# Tuning a minibinder against a Lactobacillus iners PTS IIB subunit

The target is the lactose/cellobiose-specific IIB subunit of the Lactobacillus iners PTS system: MNKKVTIACTTGLSASILVTKIKQLITDDAITIESTTASQIADIIKQQKTDLLLLAPQLAYLRDQVNELILQKSNNKILVRYISIDLYSQLNANQTLEQIKKIL

The starting binder has 67 residues: SEEERRVKIFRILLKSPDISLEEKFRALVNLEISFINNGVPEEEVERIFKELYKEFKEVYEEEEENN

Here is the predicted structure of the unmutated complex.
Amino acid sequence: MNKKVTIACTTGLSASILVTKIKQLITDDAITIESTTASQIADIIKQQKTDLLLLAPQLAYLRDQVNELILQKSNNKILVRYISIDLYSQLNANQTLEQIKKIL
Amino acid sequence: SEEERRVKIFRILLKSPDISLEEKFRALVNLEISFINNGVPEEEVERIFKELYKEFKEVYEEEEENN
């Protein structure tokens, strides 16, 4: 079954760089990946548009707000995880994809 | 302002041939986090870093094409 992963940062631009690199490593349809902005997070959670939401380190300050949004939707199944600054700043697509597969 | 000075320093760093793409990206991400933590308004952070990430992406894509 296809799983959707969304990486969020402030404007989507830093995440899009990492997403592009990860897409080059994906060889089958098991995982679909995209980037998004902080402003879209609420809609993504409310409409359950993804299976895994990865938050870039710039968005650590939103942790409590995101958790509250997840809890407000009693049937929400979205997994939320944070990318460490070390992993994110290295633009390490291989390690990021390995962590994604471990979560899913 | 202190923010303007830090942006100028990053742009100098971005042009340096001695600093890797990964180090440049780390510096940019850390700069963004610092502006957020210092209370720079969200709209201003968005405006500034939209521009800086576009500049980084241009450098990144040029180096990818030449390799």

Binder helix 2 lies across target Pro57, Gln58 and Tyr61 and the stretch from Ile85 to Leu91. Binder helix 3 runs past target Thr11, Leu13, Ile17 and Lys21. All structures and binding outcomes here are computer predictions, not measurements. Each step mutates the best design so far, called the template.

## Step 1: Ile33 to Val

Modeling suggests that changing Ile33 to Val in helix 2 costs affinity. The shorter side chain keeps target Pro57 and Gln58 and adds Ile85, but binder Arg26 loses its salt bridge to target Asp86 and its hydrogen bond to Ser89. Removing one carbon may shift how the helix sits.

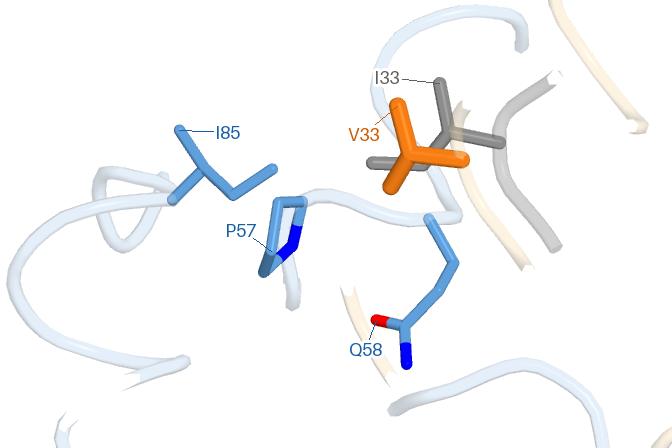
Ile33 to Val beside target Pro57, Gln58 and Ile85, with the old side chain gray, the new one orange and target residues blue. Each close-up shows one of several predicted models, with close polar atoms joined by dashes; a bond that most other predictions lack is treated as absent in the text.

## Step 2: Glu32 to Leu, Tyr60 to Ser

With Glu32 to Leu and Tyr60 to Ser, the binder is predicted to fall far below the template, with no reliable docking. Leucine cannot make Glu32's hydrogen bonds to target Thr10 and Gln58, and serine is probably too short to reach target Lys21 as Tyr60 does. Either could be responsible.

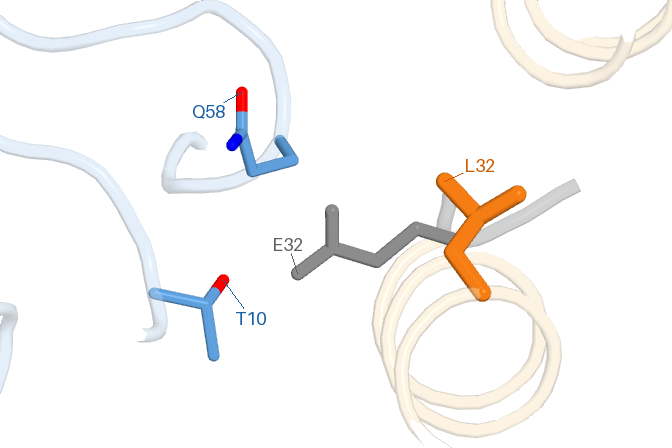
Glu32 to Leu, with target Thr10 and Gln58.

## Step 3: Ile33 to Asn

The binder bearing Ile33 to Asn does far worse in the model and finds no dependable position. A polar amide likely makes a poor substitute for hydrocarbon against the ring of target Pro57.

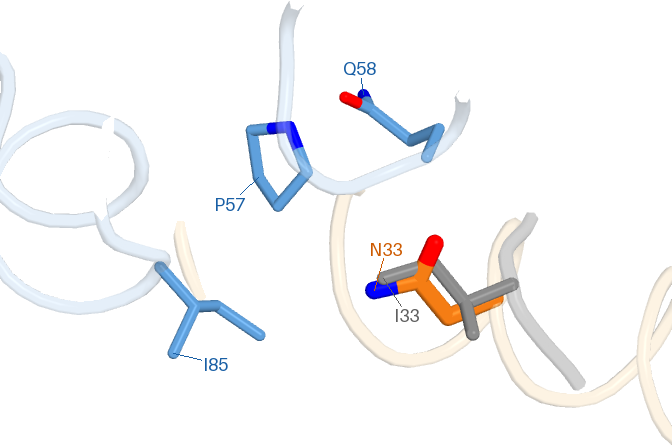
Ile33 to Asn, with target Pro57, Gln58 and Ile85.

## Step 4: Tyr60 to Phe

The Tyr60 to Phe variant is expected to bind about as strongly as the template, which stays. Removing this helix 3 hydroxyl ends the hydrogen bond to target Lys21, and the ring has no stable contact. Binder Arg26 also loses its polar links, while binder Phe25 and Ile33 gain target Ile17 and Ile85, respectively. The added packing may compensate.

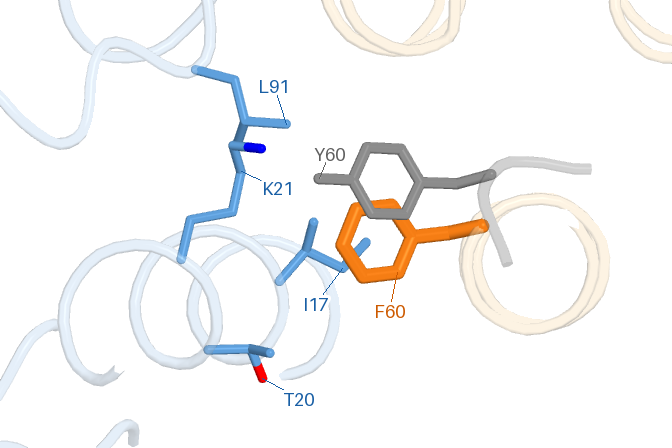
Tyr60 to Phe, with target Ile17, Thr20, Lys21 and Leu91.

## Step 5: Glu32 to Asp, Glu46 to Tyr

Together, Glu32 to Asp and Glu46 to Tyr destabilize the modeled complex. Aspartate still hydrogen-bonds to target Thr10 but loses the bond to Gln58, while tyrosine rests on target Thr11 as Glu46 does. The acid's shorter reach is a plausible cause, though untested alone.

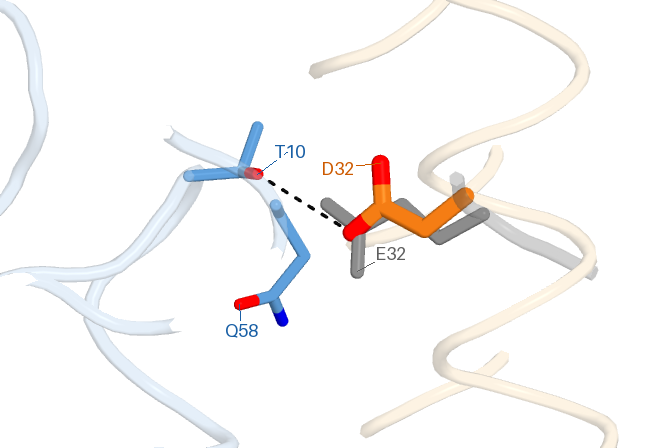
Glu32 to Asp, with target Thr10 and Gln58.

## Step 6: Phe25 to Tyr, Tyr60 to Asn

Predicted affinity drops with Phe25 to Tyr and Tyr60 to Asn. Tyr25 keeps the helix 2 ring against target Ser14, Tyr88, Ser89 and Leu91, adding Ile17 and a hydrogen bond to the Ser14 backbone. However, Asn60 lets go of target Lys21, and binder Arg26 loses its polar links. A new hydrogen bond does not guarantee a net gain.

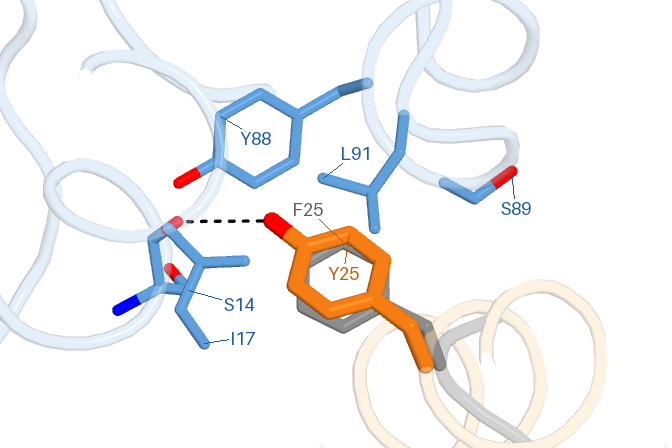
Phe25 to Tyr, with target Ser14, Ile17, Tyr88, Ser89 and Leu91.

## Step 7: Phe25 to Val, Lys50 to Trp

Combining Phe25 to Val with Lys50 to Trp leaves the binder far behind the template in the prediction, without a credible placement. Valine may underfill the ring's space by target Tyr88 and Leu91, or tryptophan may crowd target Leu13, where Lys50 rests.

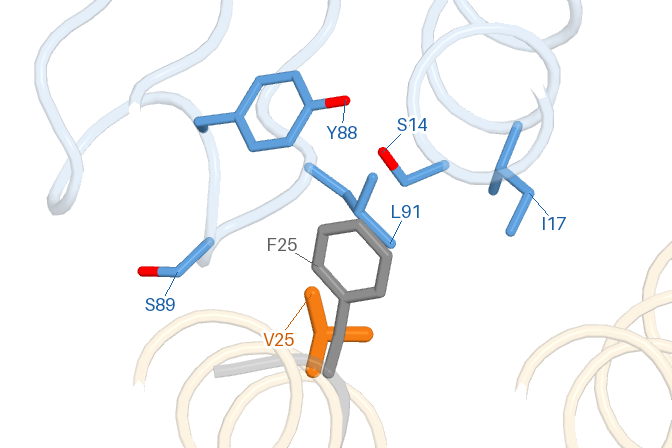
Phe25 to Val, overlaid on the template's pose, with target Ser14, Ile17, Tyr88, Ser89 and Leu91.

## Step 8: Ile33 to Met, Phe56 to Trp

The binder carrying Ile33 to Met and Phe56 to Trp underperforms the template in the model. Met33 keeps target Pro57 and Gln58 and adds Ile85, while Trp56 keeps target Ile17 and Leu91. With only small shifts elsewhere, the contacts offer no clear explanation.

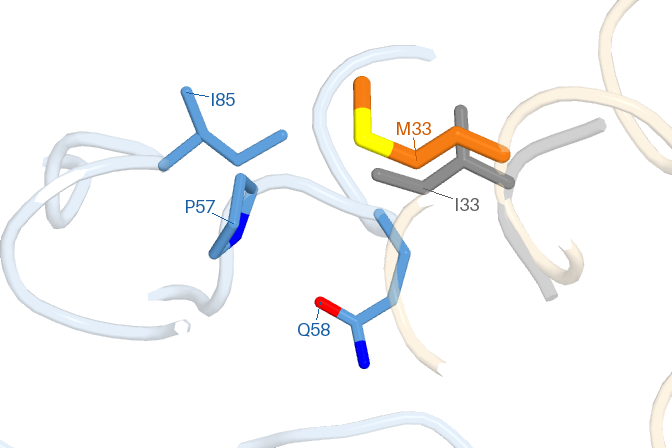
Ile33 to Met, with target Pro57, Gln58 and Ile85.

## Step 9: Glu22 to Ala, Arg26 to Val

The Glu22 to Ala, Arg26 to Val variant is expected to bind far more weakly, and its position is uncertain. Alanine shortens the side chain touching target Gln90, and valine cannot pair with target Asp86 or hydrogen-bond to Ser89. Step 4 tolerates losing those links, so the helix may also be missing the long side chains' coverage.

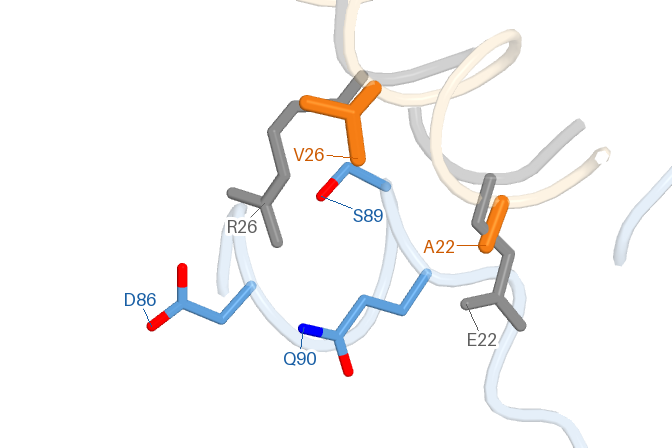
Arg26 to Val and Glu22 to Ala, with target Asp86, Ser89 and Gln90.

## Step 10: Ile36 to Ser

Ile36 to Ser makes the computed complex less stable. Isoleucine lies against target Gln58 and Tyr61, whereas the small, polar serine holds neither. Binder Glu42 picks up target Tyr61, apparently without replacing that hydrophobic cover.

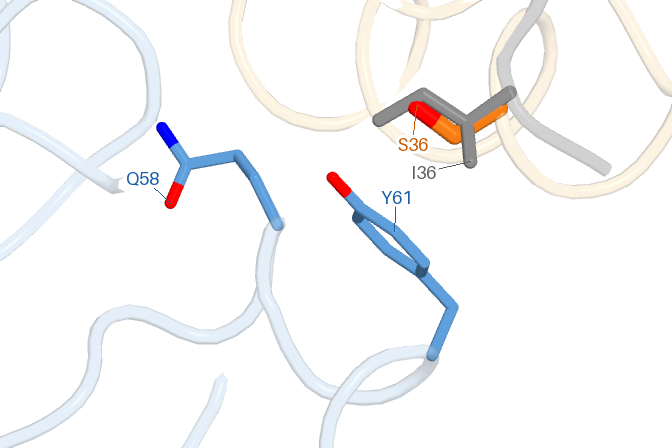
Ile36 to Ser, with target Gln58 and Tyr61.

## Step 11: Val29 to Glu

Modeling points to a large affinity loss for Val29 to Glu, with no trustworthy docking. Valine sits mid-helix against target Gln58, Ile85 and Tyr88. Burying a carboxylate in this largely nonpolar spot would likely strip away its water without supplying a countercharge.

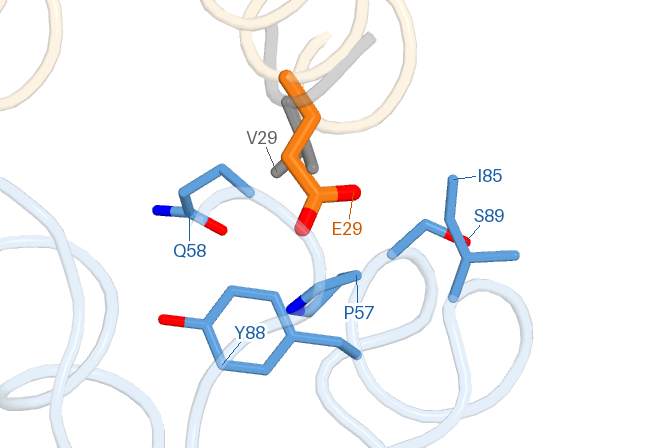
Val29 to Glu, with target Pro57, Gln58, Ile85, Tyr88 and Ser89.

## Step 12: Glu32 to Leu, Tyr53 to Glu

With Glu32 to Leu and Tyr53 to Glu, the binder is predicted to trail the template by far and lacks a convincing pose. Both original side chains hydrogen-bond to target Gln58, and Tyr53 also covers target Leu13 and Ser14. Leu32 recurs from step 2, which makes it a suspect without isolating it.

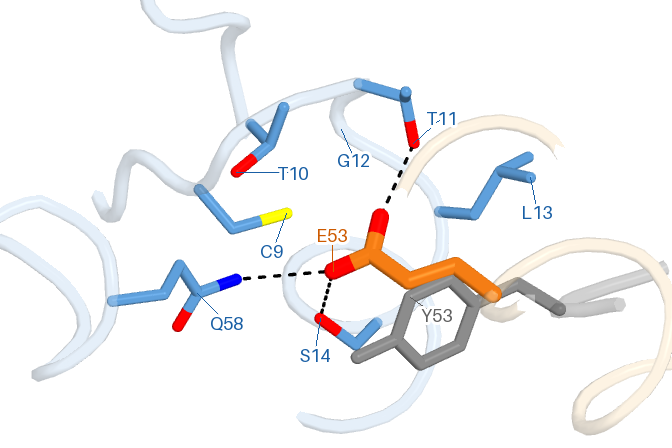
Tyr53 to Glu, with target Gln58 and the stretch from Cys9 to Ser14.

## Step 13: Phe56 to Met

The binder with Phe56 to Met fares worse than the template in the model. The helix 3 ring spans target Ile17 and Leu91, but methionine reaches only Ile17, and binder Arg26 loses its salt bridge. A flexible chain may bridge this hydrophobic pair less well.

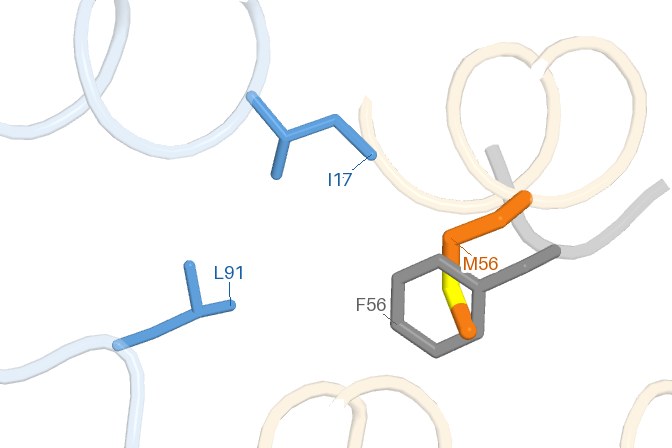
Phe56 to Met, with target Ile17 and Leu91.

## Step 14: Tyr60 to His

The Tyr60 to His variant is expected to bind less strongly. Histidine only grazes target Lys21, and binder Val29 loses target Gln58 and Ile85. Since phenylalanine is tolerated without the hydrogen bond, ring size or hydrophobicity may matter more here.

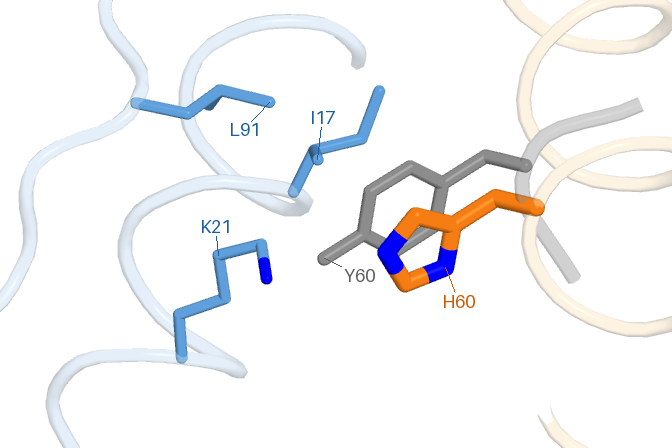
Tyr60 to His, with target Ile17, Lys21 and Leu91.

## Step 15: Lys54 to Val

Lys54 to Val leaves the complex's predicted stability about the same, and the template stays. Lysine leans on target Leu13, which valine hardly reaches, so this helix 3 contact seems dispensable.

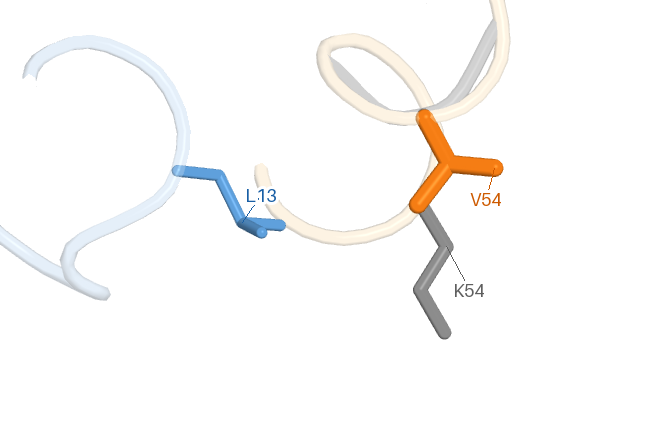
Lys54 to Val, with target Leu13.

## Step 16: Val29 to Leu

Modeling suggests that Val29 to Leu gains affinity, and this variant becomes the template. Leucine keeps target Ile85 and Tyr88 and trades Gln58 for Ser89. Binder Lys57 gains a hydrogen bond to target Ser16, while binder Tyr53 loses its bond to target Gln58. The larger, helix-friendly side chain probably fills the nonpolar spot better without the cost of burying a charge.

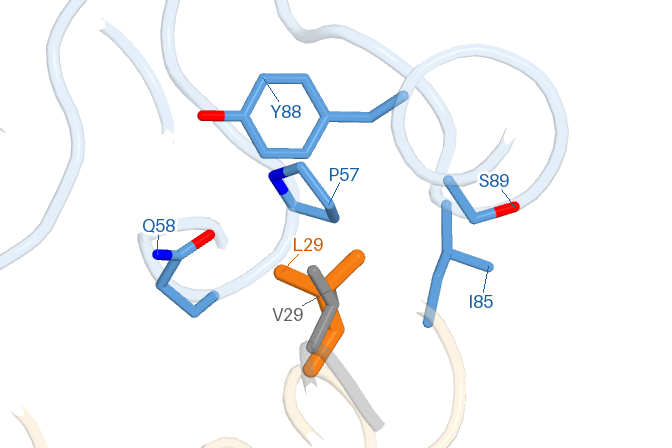
Val29 to Leu, with target Pro57, Gln58, Ile85, Tyr88 and Ser89.

## Step 17: Phe25 to Met, Phe56 to Asp

Adding Phe25 to Met and Phe56 to Asp puts the binder far below the Leu29 template in the prediction, with no settled placement. The pair removes one ring from target Tyr88 and Leu91 and swaps another for a charge beside target Ile17. Either could hurt.

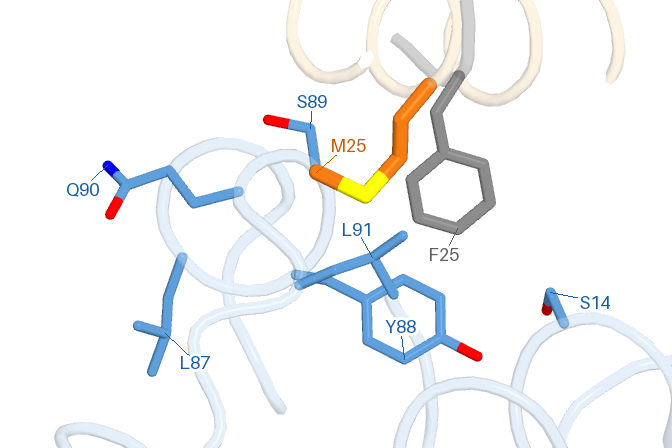
Phe25 to Met, overlaid on the template's pose, with target Ser14 and Leu87 through Leu91.

## Step 18: Asp18 to Lys, Phe25 to His

The binder bearing Asp18 to Lys and Phe25 to His far outperforms the template in the model, and both mutations are kept. His25 retains the ring's contacts with target Ser14, Tyr88, Ser89 and Leu91 and adds hydrogen bonds to the Tyr88 and Ser89 backbone. Binder Leu29 also gains target Pro57. Position 18, in a loop, has no lasting target contact before or after. Histidine's combination of packing and polar bonding is an appealing explanation, but a contribution from the charge reversal cannot be excluded.

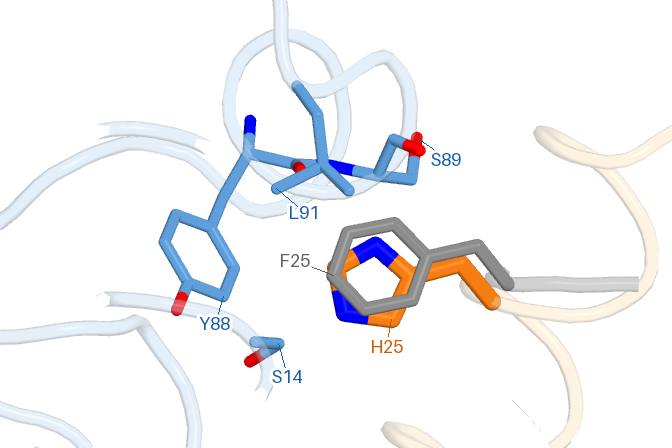
Phe25 to His, with target Ser14, Tyr88, Ser89 and Leu91.

## What this target wants from a binder

The best design carries Asp18 to Lys, Phe25 to His and Val29 to Leu. It is predicted to bind far better than the start, with a confidently modeled interface.

Its sequence is: SEEERRVKIFRILLKSPKISLEEKHRALLNLEISFINNGVPEEEVERIFKELYKEFKEVYEEEEENN

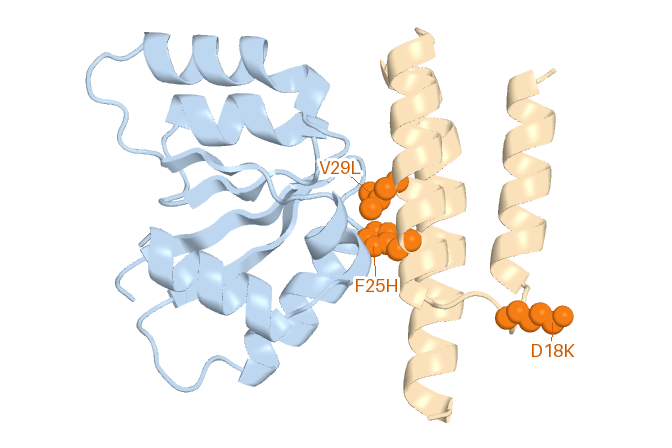
The final complex, with the target pale blue, the binder pale orange and the changed side chains as orange spheres.

On binder helix 2, the predictions favor leucine at 29 against target Ile85 and Tyr88, and isoleucines at 33 and 36 by target Gln58 and Tyr61. At 25 they favor a ring that can also bond to the target's Tyr88 and Ser89 backbone, although histidine is tested only alongside Lys18. Keeping Glu32 for target Thr10 and Gln58, Arg26 for target Asp86 and Ser89, and Glu22 for target Gln90 looks prudent, on evidence from paired mutations.

On binder helix 3, they favor Phe56 across target Ile17 and Leu91, tyrosine or phenylalanine at 60, and probably Tyr53 over target Leu13 and Ser14, while position 54 has some latitude. The changes they most clearly disfavor are a charge at 29, small or polar side chains at 33 and 36, and giving up the ring at 56.